The target was a bacterial cupin domain-containing protein, possibly a single domain of it.

Target sequence: MPFIAHHDAPAFSLHGASFTGLASPTRGATETAVWLVALAPGTPGTPHQLTREEVFIGLEGQASATVGDETHEITPGSALIVPAHTTFTINNHSDAPFRAVAVLPVGGQAMLAGQAPFTPPWAA

Starting nanobody (VHH) sequence: QLQLVESGGGLVQAGGSMRLSCAASGSIDDYWMGWHRQAPGKQRELVAAIRNELAVYDDSVKGRFTISRDNTKNTVYLQMNSLKVEDTAVYYCARYNNSTFEPEYWGQGTQVTVSS

Predicted complex (target, then binder):
């Protein structure tokens, strides 16, 4: 079935970040992975890259994103496009939660410095 | 063939603590390793997973469970604190395919029973 109810979506925590897995191969998607991301107030980001382009759409709050040498503020209704193999970090320096939708092609992998690529649990 | 052997399960009172171990017969370096659990009548669900320094947790166990690994022993641990009756399940260790994040190898499971 091509429908994922919120109460059926798995949620994952990684320090101050929370990820709600929505569309992914495990849940029936073949081409596009989609999840919700929330950053608790004051959450710093971890620099990383993806092997495919990733798009974030702001839903709530604000966060500072550094993509390569450029810094942008993500707010509700804005979109951030992170090109493949480009180091980026998203930080929530504010007093409120930041929430966004993240979109990545199925098969896209995360890369941390000095480590082999891997598929994040929320995108699998 | 990689073998995974869980140990450490048993009976514990609610609010108590327990540590599960999963010994692997081969290398776990650079692999996602994880714990799943299956309560009666439910599907097997991910509890926690770790790859190198990166650990992720299901929200239901956040702040109560800690996954860790000992590279010298090829062993993964799950420290479970503040246990609730709802944590009662068979706990399975898994090694994942990193490219798909799908479990490829499973242990036989260890029962954890939390009594009120």
């Amino acid at each position: 079935m091509p429908f994922i109810a919120h109460h059926d979506a798995p949620a994952f925590s990684l320090h101050g970040a929370s990820f709600t897995g929505l569309a992914s191969p495990t849940r029936g998607a073949t081409e596009t992975a989609v999840w919700l991301v929330a950053l608790a107030p004051g959450t710093p980001g971890t620099p990383h890259q993806l092997t495919r382009e990733e798009v974030f759409i702001g839903l709530e709050g604000q966060a500072s994103a550094t993509v390569g040498d450029e810094t942008h503020e993500i707010t509700p209704g804005s979109a951030l496009i992170v090109p493949a193999h480009t180091t980026f970090t998203i930080n929530n320096h504010s007093d409120a939660p930041f929430r966004a939708v993240a979109v990545l092609p199925v098969g896209g992998q995360a890369m941390l410095a000095g480590q082999a690529p891997f598929t994040p649990p929320w995108a699998a | 063939q990689l073998q995974l052997v869980e140990s450490g399960g048993g009976l514990v009172q609610a609010g108590g603590s327990m540590r599960l171990s999963c010994a692997a017969s081969g290398s776990i370096d650079d692999y996602w390793m994880g714990w799943h659990r299956q309560a009666p009548g439910k599907q097997r669900e991910l509890v926690a997973a770790i790859r190198n320094e990166l650990a992720v947790y299901d929200d239901s166990v956040k702040g109560r469970f800690t996954i860790s690994r000992d590279n010298t022993k090829n062993t993964v641990y799950l420290q479970m604190n503040s246990l609730k009756v709802e944590d009662t399940a068979v706990y399975y260790c898994a090694r994942y395919n990193n490219s798909t994040f799908e479990p490829e190898y499973w242990g036989q499971g260890t029962q954890v029973t939390v009594s009120s």

The site combined a target strand, A11 to L14, with a loop from Q115 to T119 and the helical P121 and W122 beyond it. The binder's CDR2 and nearby framework lay along the strand, while all three CDRs met the loop. Numbering runs sequentially along each chain, without an antibody scheme. All structures and binding effects described here were computed, and none was measured.

## Variant 1: E53→M

The CDR2 mutation E53→M was predicted to impair binding. The glutamate had no steady target contact, yet the variant could not be placed confidently on the target. The contacts did not explain the loss.

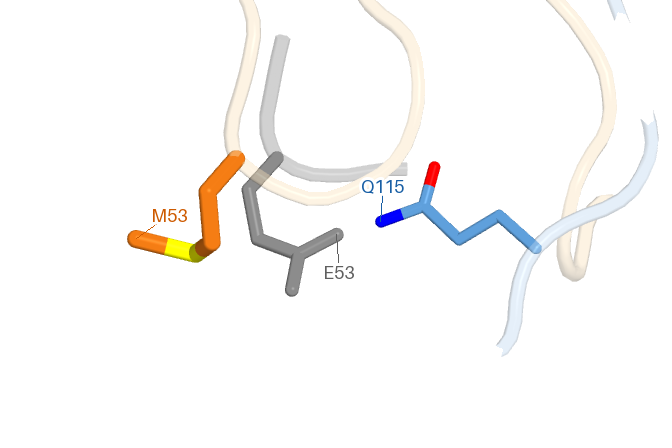
E53→M near target Q115, with the old side chain gray, the new one orange and the target blue. In every panel, a dashed line is a polar contact in that particular model; some don't hold up in repeat predictions, and the text doesn't count them.

## Variant 2: N52→Y

N52→Y, also in CDR2, was predicted to be harmless. The asparagine had hydrogen-bonded to target Q115, whereas tyrosine rested against it, perhaps an even trade. With nothing gained, the mutation was not kept.

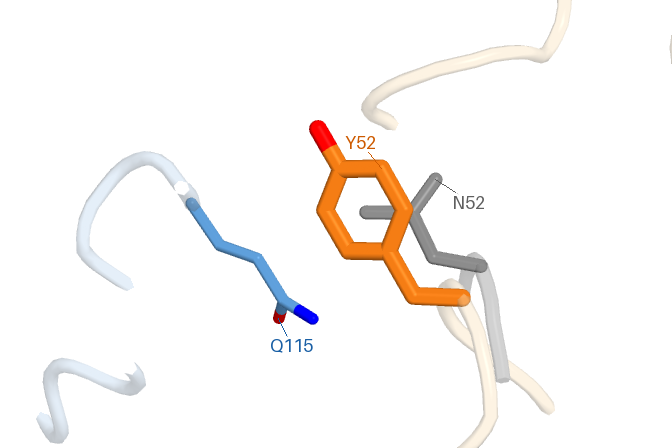
N52→Y beside target Q115.

## Variant 3: T100→V

In CDR3, T100→V was predicted to be harmful. Threonine had only grazed target T119 and A124, and valine left the binder's position uncertain. The two are similar in shape, so the hydroxyl may have mattered, although the contacts did not show how.

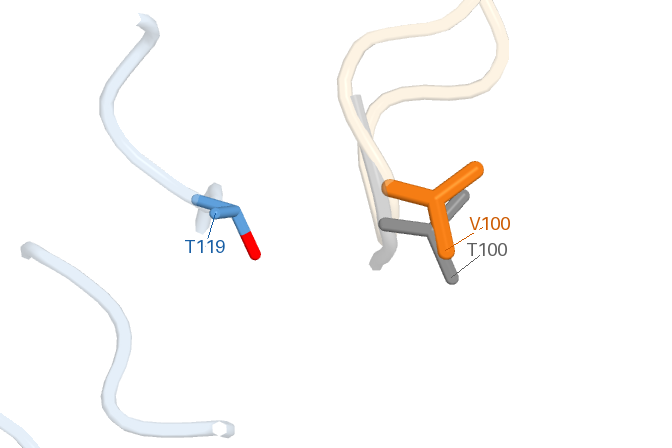
T100→V near target T119.

## Variant 4: V56→T

V56→T in CDR2 was predicted to impair binding. Valine had packed against target L14 and W122, and no reliable pose emerged with threonine. A hydroxyl probably suited these nonpolar neighbours poorly, since burying one without a hydrogen-bond partner is costly.

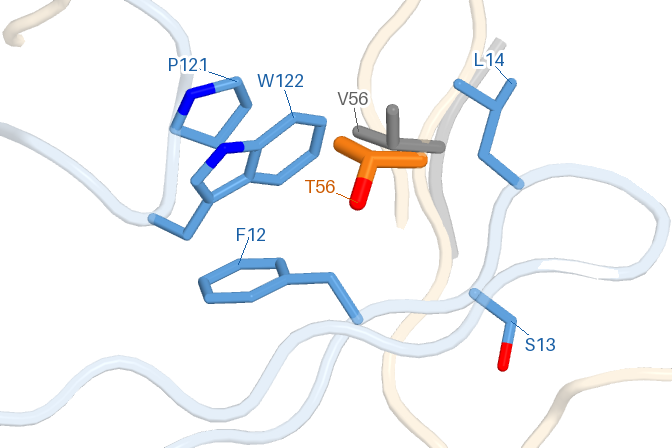
V56→T overlaid on the earlier pose, among target F12, L14 and W122.

## Variant 5: N52→S and L54→Q

Together, the CDR2 mutations N52→S and L54→Q were predicted to impair binding severely. N52 had hydrogen-bonded to target Q115, and L54 had lain against target L14 and F118. The variant had no dependable placement. A polar amide may have disrupted the hydrophobic patch, but neither mutation was tested alone.

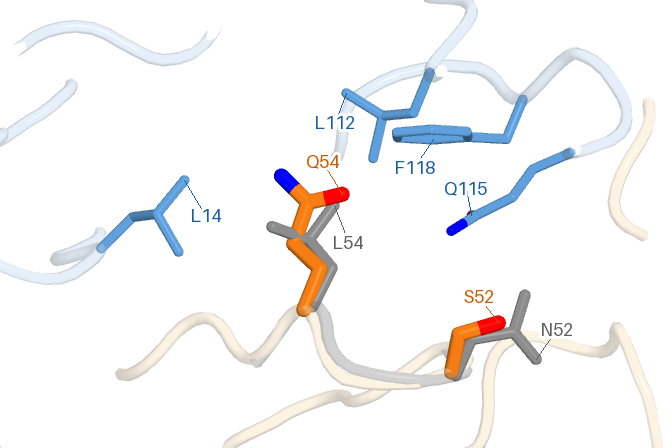
N52→S and L54→Q overlaid on the earlier pose, with target L14, L112, Q115 and F118.

## Variant 6: Y57→T

Y57→T in CDR2 was predicted to improve binding and was carried forward. Both residues made the same backbone-to-backbone hydrogen bond with target S13, so no new contact explained the gain. Threonine favors extended strands and may have steadied this pairing.

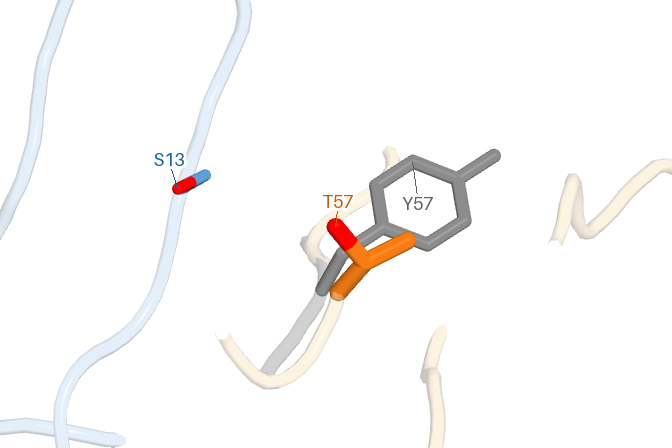
Y57→T beside target S13.

## Variant 7: S99→M

Against the best design so far, now carrying T57, S99→M was predicted to be very harmful. This CDR3 serine had hydrogen-bonded through its backbone to target T119. Methionine has the same backbone groups, so that contact did not explain why the pose became uncertain.

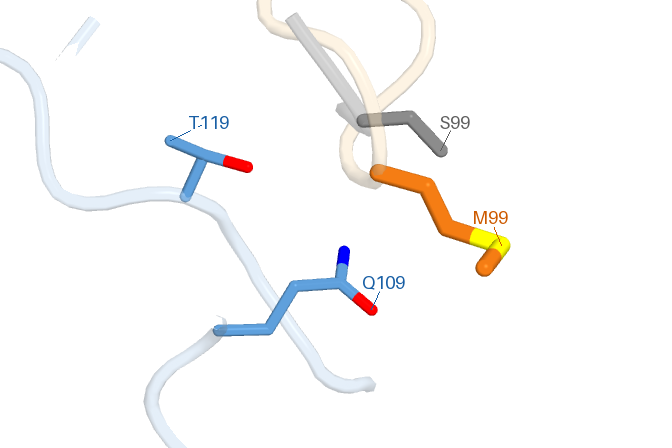
S99→M with target Q109 and T119.

## Variant 8: F101→Y

F101→Y in CDR3 was predicted to impair binding greatly. The phenyl ring had rested on target P121 and A124, and the tyrosine variant could not be positioned reliably. The added hydroxyl may have lacked room or a polar partner there.

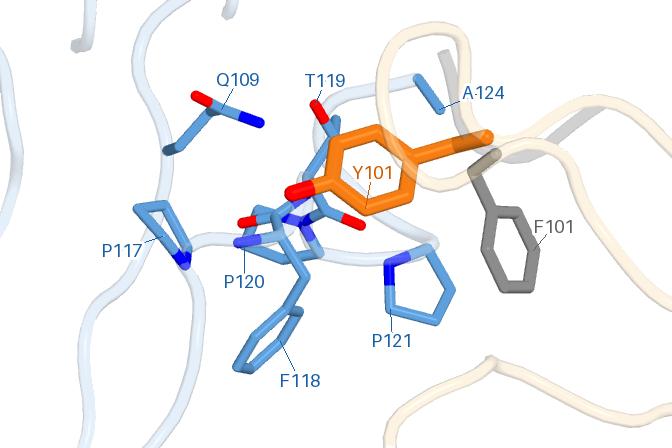
F101→Y overlaid on the earlier pose, near target T119, P121 and A124.

## Variant 9: L54→I

The CDR2 mutation L54→I was predicted to be harmful. Leucine had touched target L14 and F118, while isoleucine kept L14 but exchanged F118 for L112. Both are hydrophobic, so shape probably mattered, with leucine's more distant branch better placed to meet the aromatic ring.

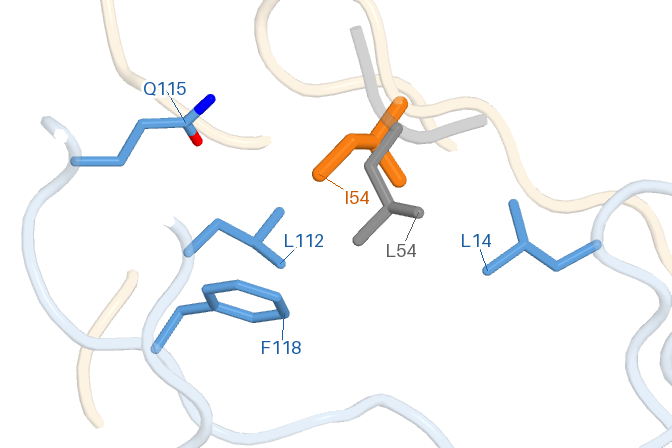
L54→I among target L14, L112 and F118.

## Variant 10: R51→F and E102→K

R51→F in CDR2 and E102→K in CDR3 were jointly predicted to improve binding, and both were kept. Arginine had hydrogen-bonded to target Q115 and the A116 backbone and leaned on F118. Phenylalanine gave up those bonds but retained F118, plausibly a good ring-to-ring match. Binder position 102 had no steady contact before or after, but charge can act at a distance, so the credit could not be assigned.

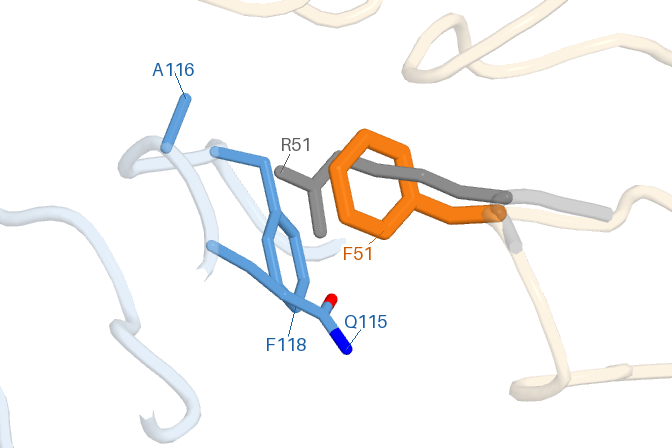
R51→F with target Q115, A116 and F118.

## Variant 11: Y31→I

In CDR1, Y31→I was predicted to be helpful and joined the best design so far. Neither residue touched the target consistently, but the neighbouring binder residue D30 now packed against target A116. The benefit may have come indirectly, through an adjustment of CDR1.

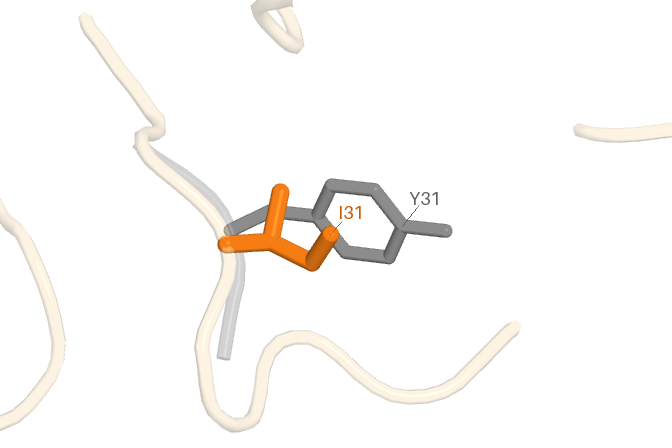
Y31→I, with no target residue near enough to draw.

## Variant 12: D58→M

D58→M in CDR2 was predicted to improve binding and was retained. Aspartate had merely brushed target A11, whereas methionine settled against P10 and F12. Binder L46 lost its own contact with F12, but a flexible, nonpolar side chain covering both rings apparently outweighed that.

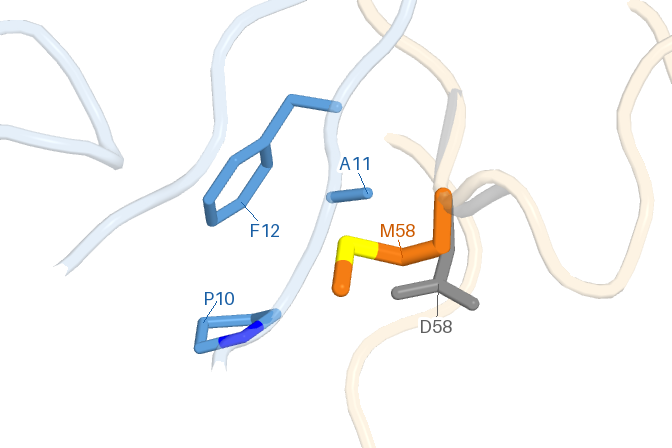
D58→M beside target P10, A11 and F12.

## Variant 13: M58→F

At the same position, M58→F was predicted to impair binding, so methionine stayed. Both side chains reached target P10 and F12. The contacts did not distinguish them, though a rigid ring may have fitted less closely than a flexible chain.

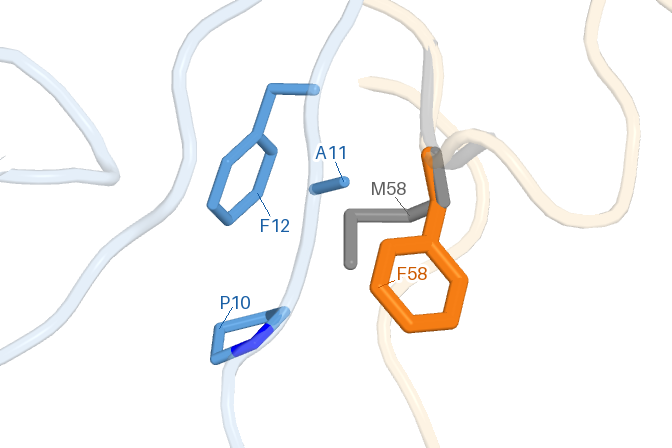
M58→F beside target P10, A11 and F12.

## Variant 14: S99→Q

S99→Q was predicted to leave binding about the same and was not adopted. Glutamine preserved the backbone hydrogen bond to target T119. Length alone therefore seemed unlikely to explain the earlier methionine result. Polarity may have mattered, although the two mutations were made in different designs.

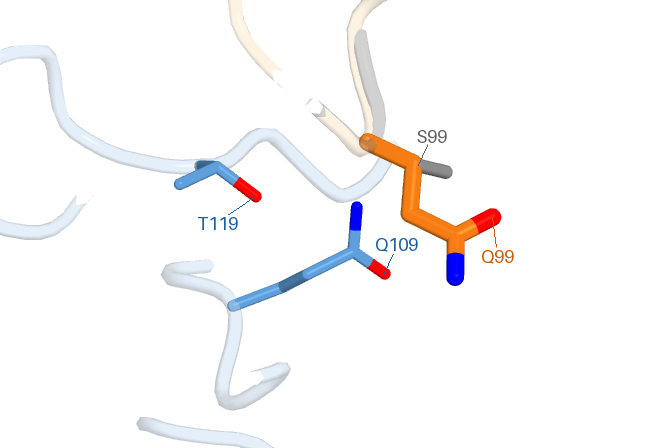
S99→Q with target Q109 and T119.

## Variant 15: W32→I and V56→W

Combining W32→I in CDR1 with V56→W in CDR2 was predicted to be very harmful. In the best design so far, W32 lay against target F118 and P121 and hydrogen-bonded to the T119 backbone, while V56 touched target F12 and W122. The variant gave no trustworthy pose. One mutation may have left a gap and the other caused crowding, but their effects were not separated.

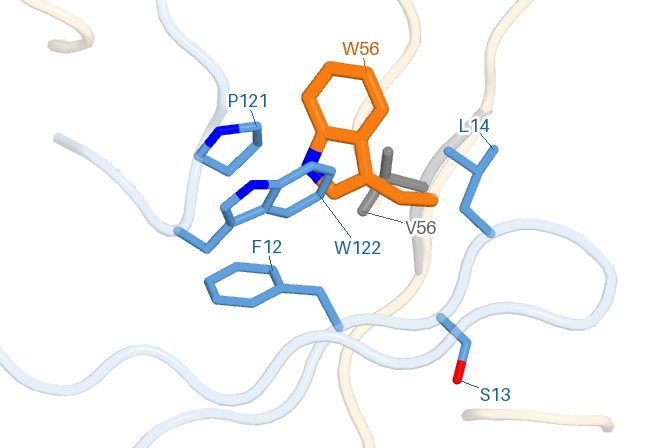
V56→W overlaid on the earlier pose, among target F12, L14 and W122.

## Variant 16: D30→I

D30→I in CDR1 was predicted to impair binding sharply. Aspartate had rested on target A116, which isoleucine scarcely reached. Binder F51 also lost its packing with A116, binder N52 its packing with Q115, and binder N98 a backbone hydrogen bond to T119. These scattered losses suggested a shift along the target loop.

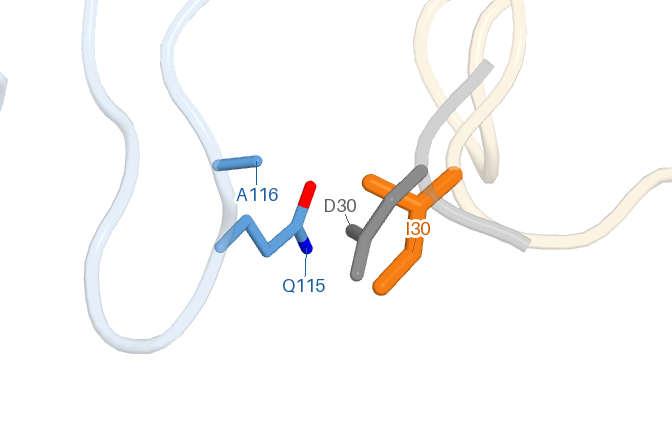
D30→I near target Q115 and A116.

## Variant 17: W32→Q

On its own, W32→Q was predicted to be highly harmful. Tryptophan had engaged target F118, T119 and P121, and without it the binder could not be placed with confidence. Glutamine can also donate a hydrogen bond, so the broad ring was probably what it failed to replace.

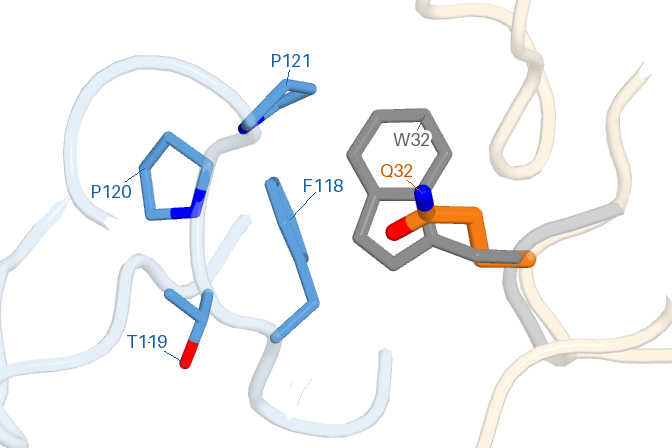
W32→Q overlaid on the earlier pose, with target F118, T119 and P121.

## Variant 18: N52→D

N52→D was predicted to impair binding. Like asparagine, aspartate both hydrogen-bonded to and packed against target Q115. Elsewhere, binder F51 gained contact with Q115 and binder N98 with F118, but D30 and F51 lost target A116, and N98 lost a backbone hydrogen bond to T119. Since uncharged tyrosine had been tolerated in the starting design, the negative charge may have caused this rearrangement.

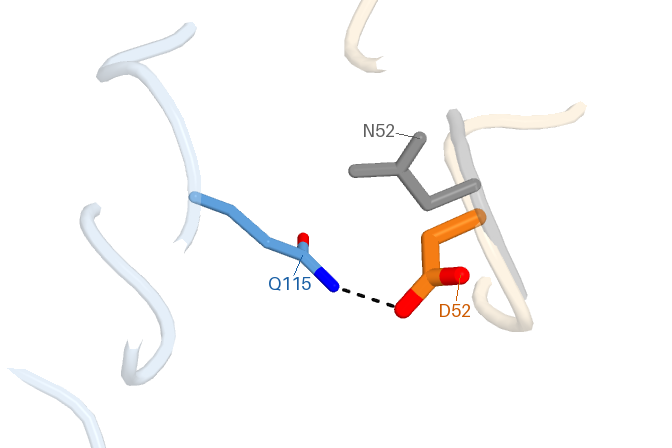
N52→D beside target Q115.

## The resulting design

The best design overall carried Y31→I, R51→F, Y57→T, D58→M and E102→K. It was predicted to bind far better than the starting nanobody, and its interface was modelled with confidence.

Final sequence: QLQLVESGGGLVQAGGSMRLSCAASGSIDDIWMGWHRQAPGKQRELVAAIFNELAVTMDSVKGRFTISRDNTKNTVYLQMNSLKVEDTAVYYCARYNNSTFKPEYWGQGTQVTVSS

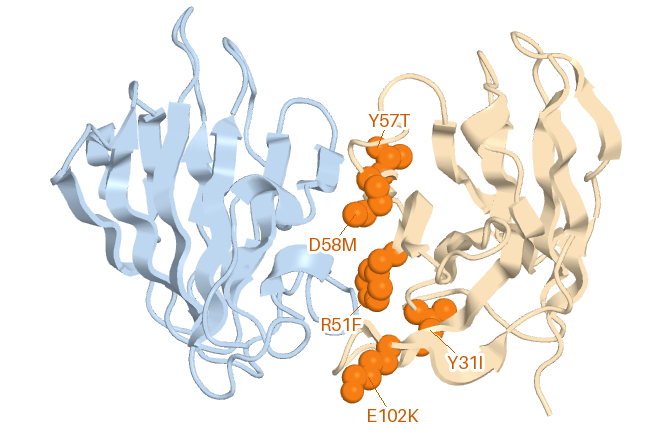
The final complex, with the target pale blue, the binder pale orange and the mutated side chains as orange spheres.

## What the predictions favored

The predictions favored closely fitted nonpolar side chains on the target's rings and hydrophobic patches. Binder W32, F51 and F101 supplied aromatic surfaces around target F118 and P121. Leucine at binder position 54 bridged L14 and F118, compact valine at 56 met F12 and W122, and flexible methionine at 58 covered P10 and F12.

Backbone hydrogen bonds flanked this packing, joining binder T57 and D59 to target S13 and A11, and binder N98 and S99 to target T119. Nearby in the binder, the predictions favored aspartate at 30, isoleucine at 31, an uncharged residue such as asparagine at 52, a polar one at 99, and threonine at 57 and 100. F51 and K102 were supported only as a pair.

The changes to avoid, by these predictions, were added polarity at binder positions 32, 56 and 101, altered branching at 54, phenylalanine in place of methionine at 58, negative charge at 52, and nonpolar replacements at 30, 53, 99 and 100.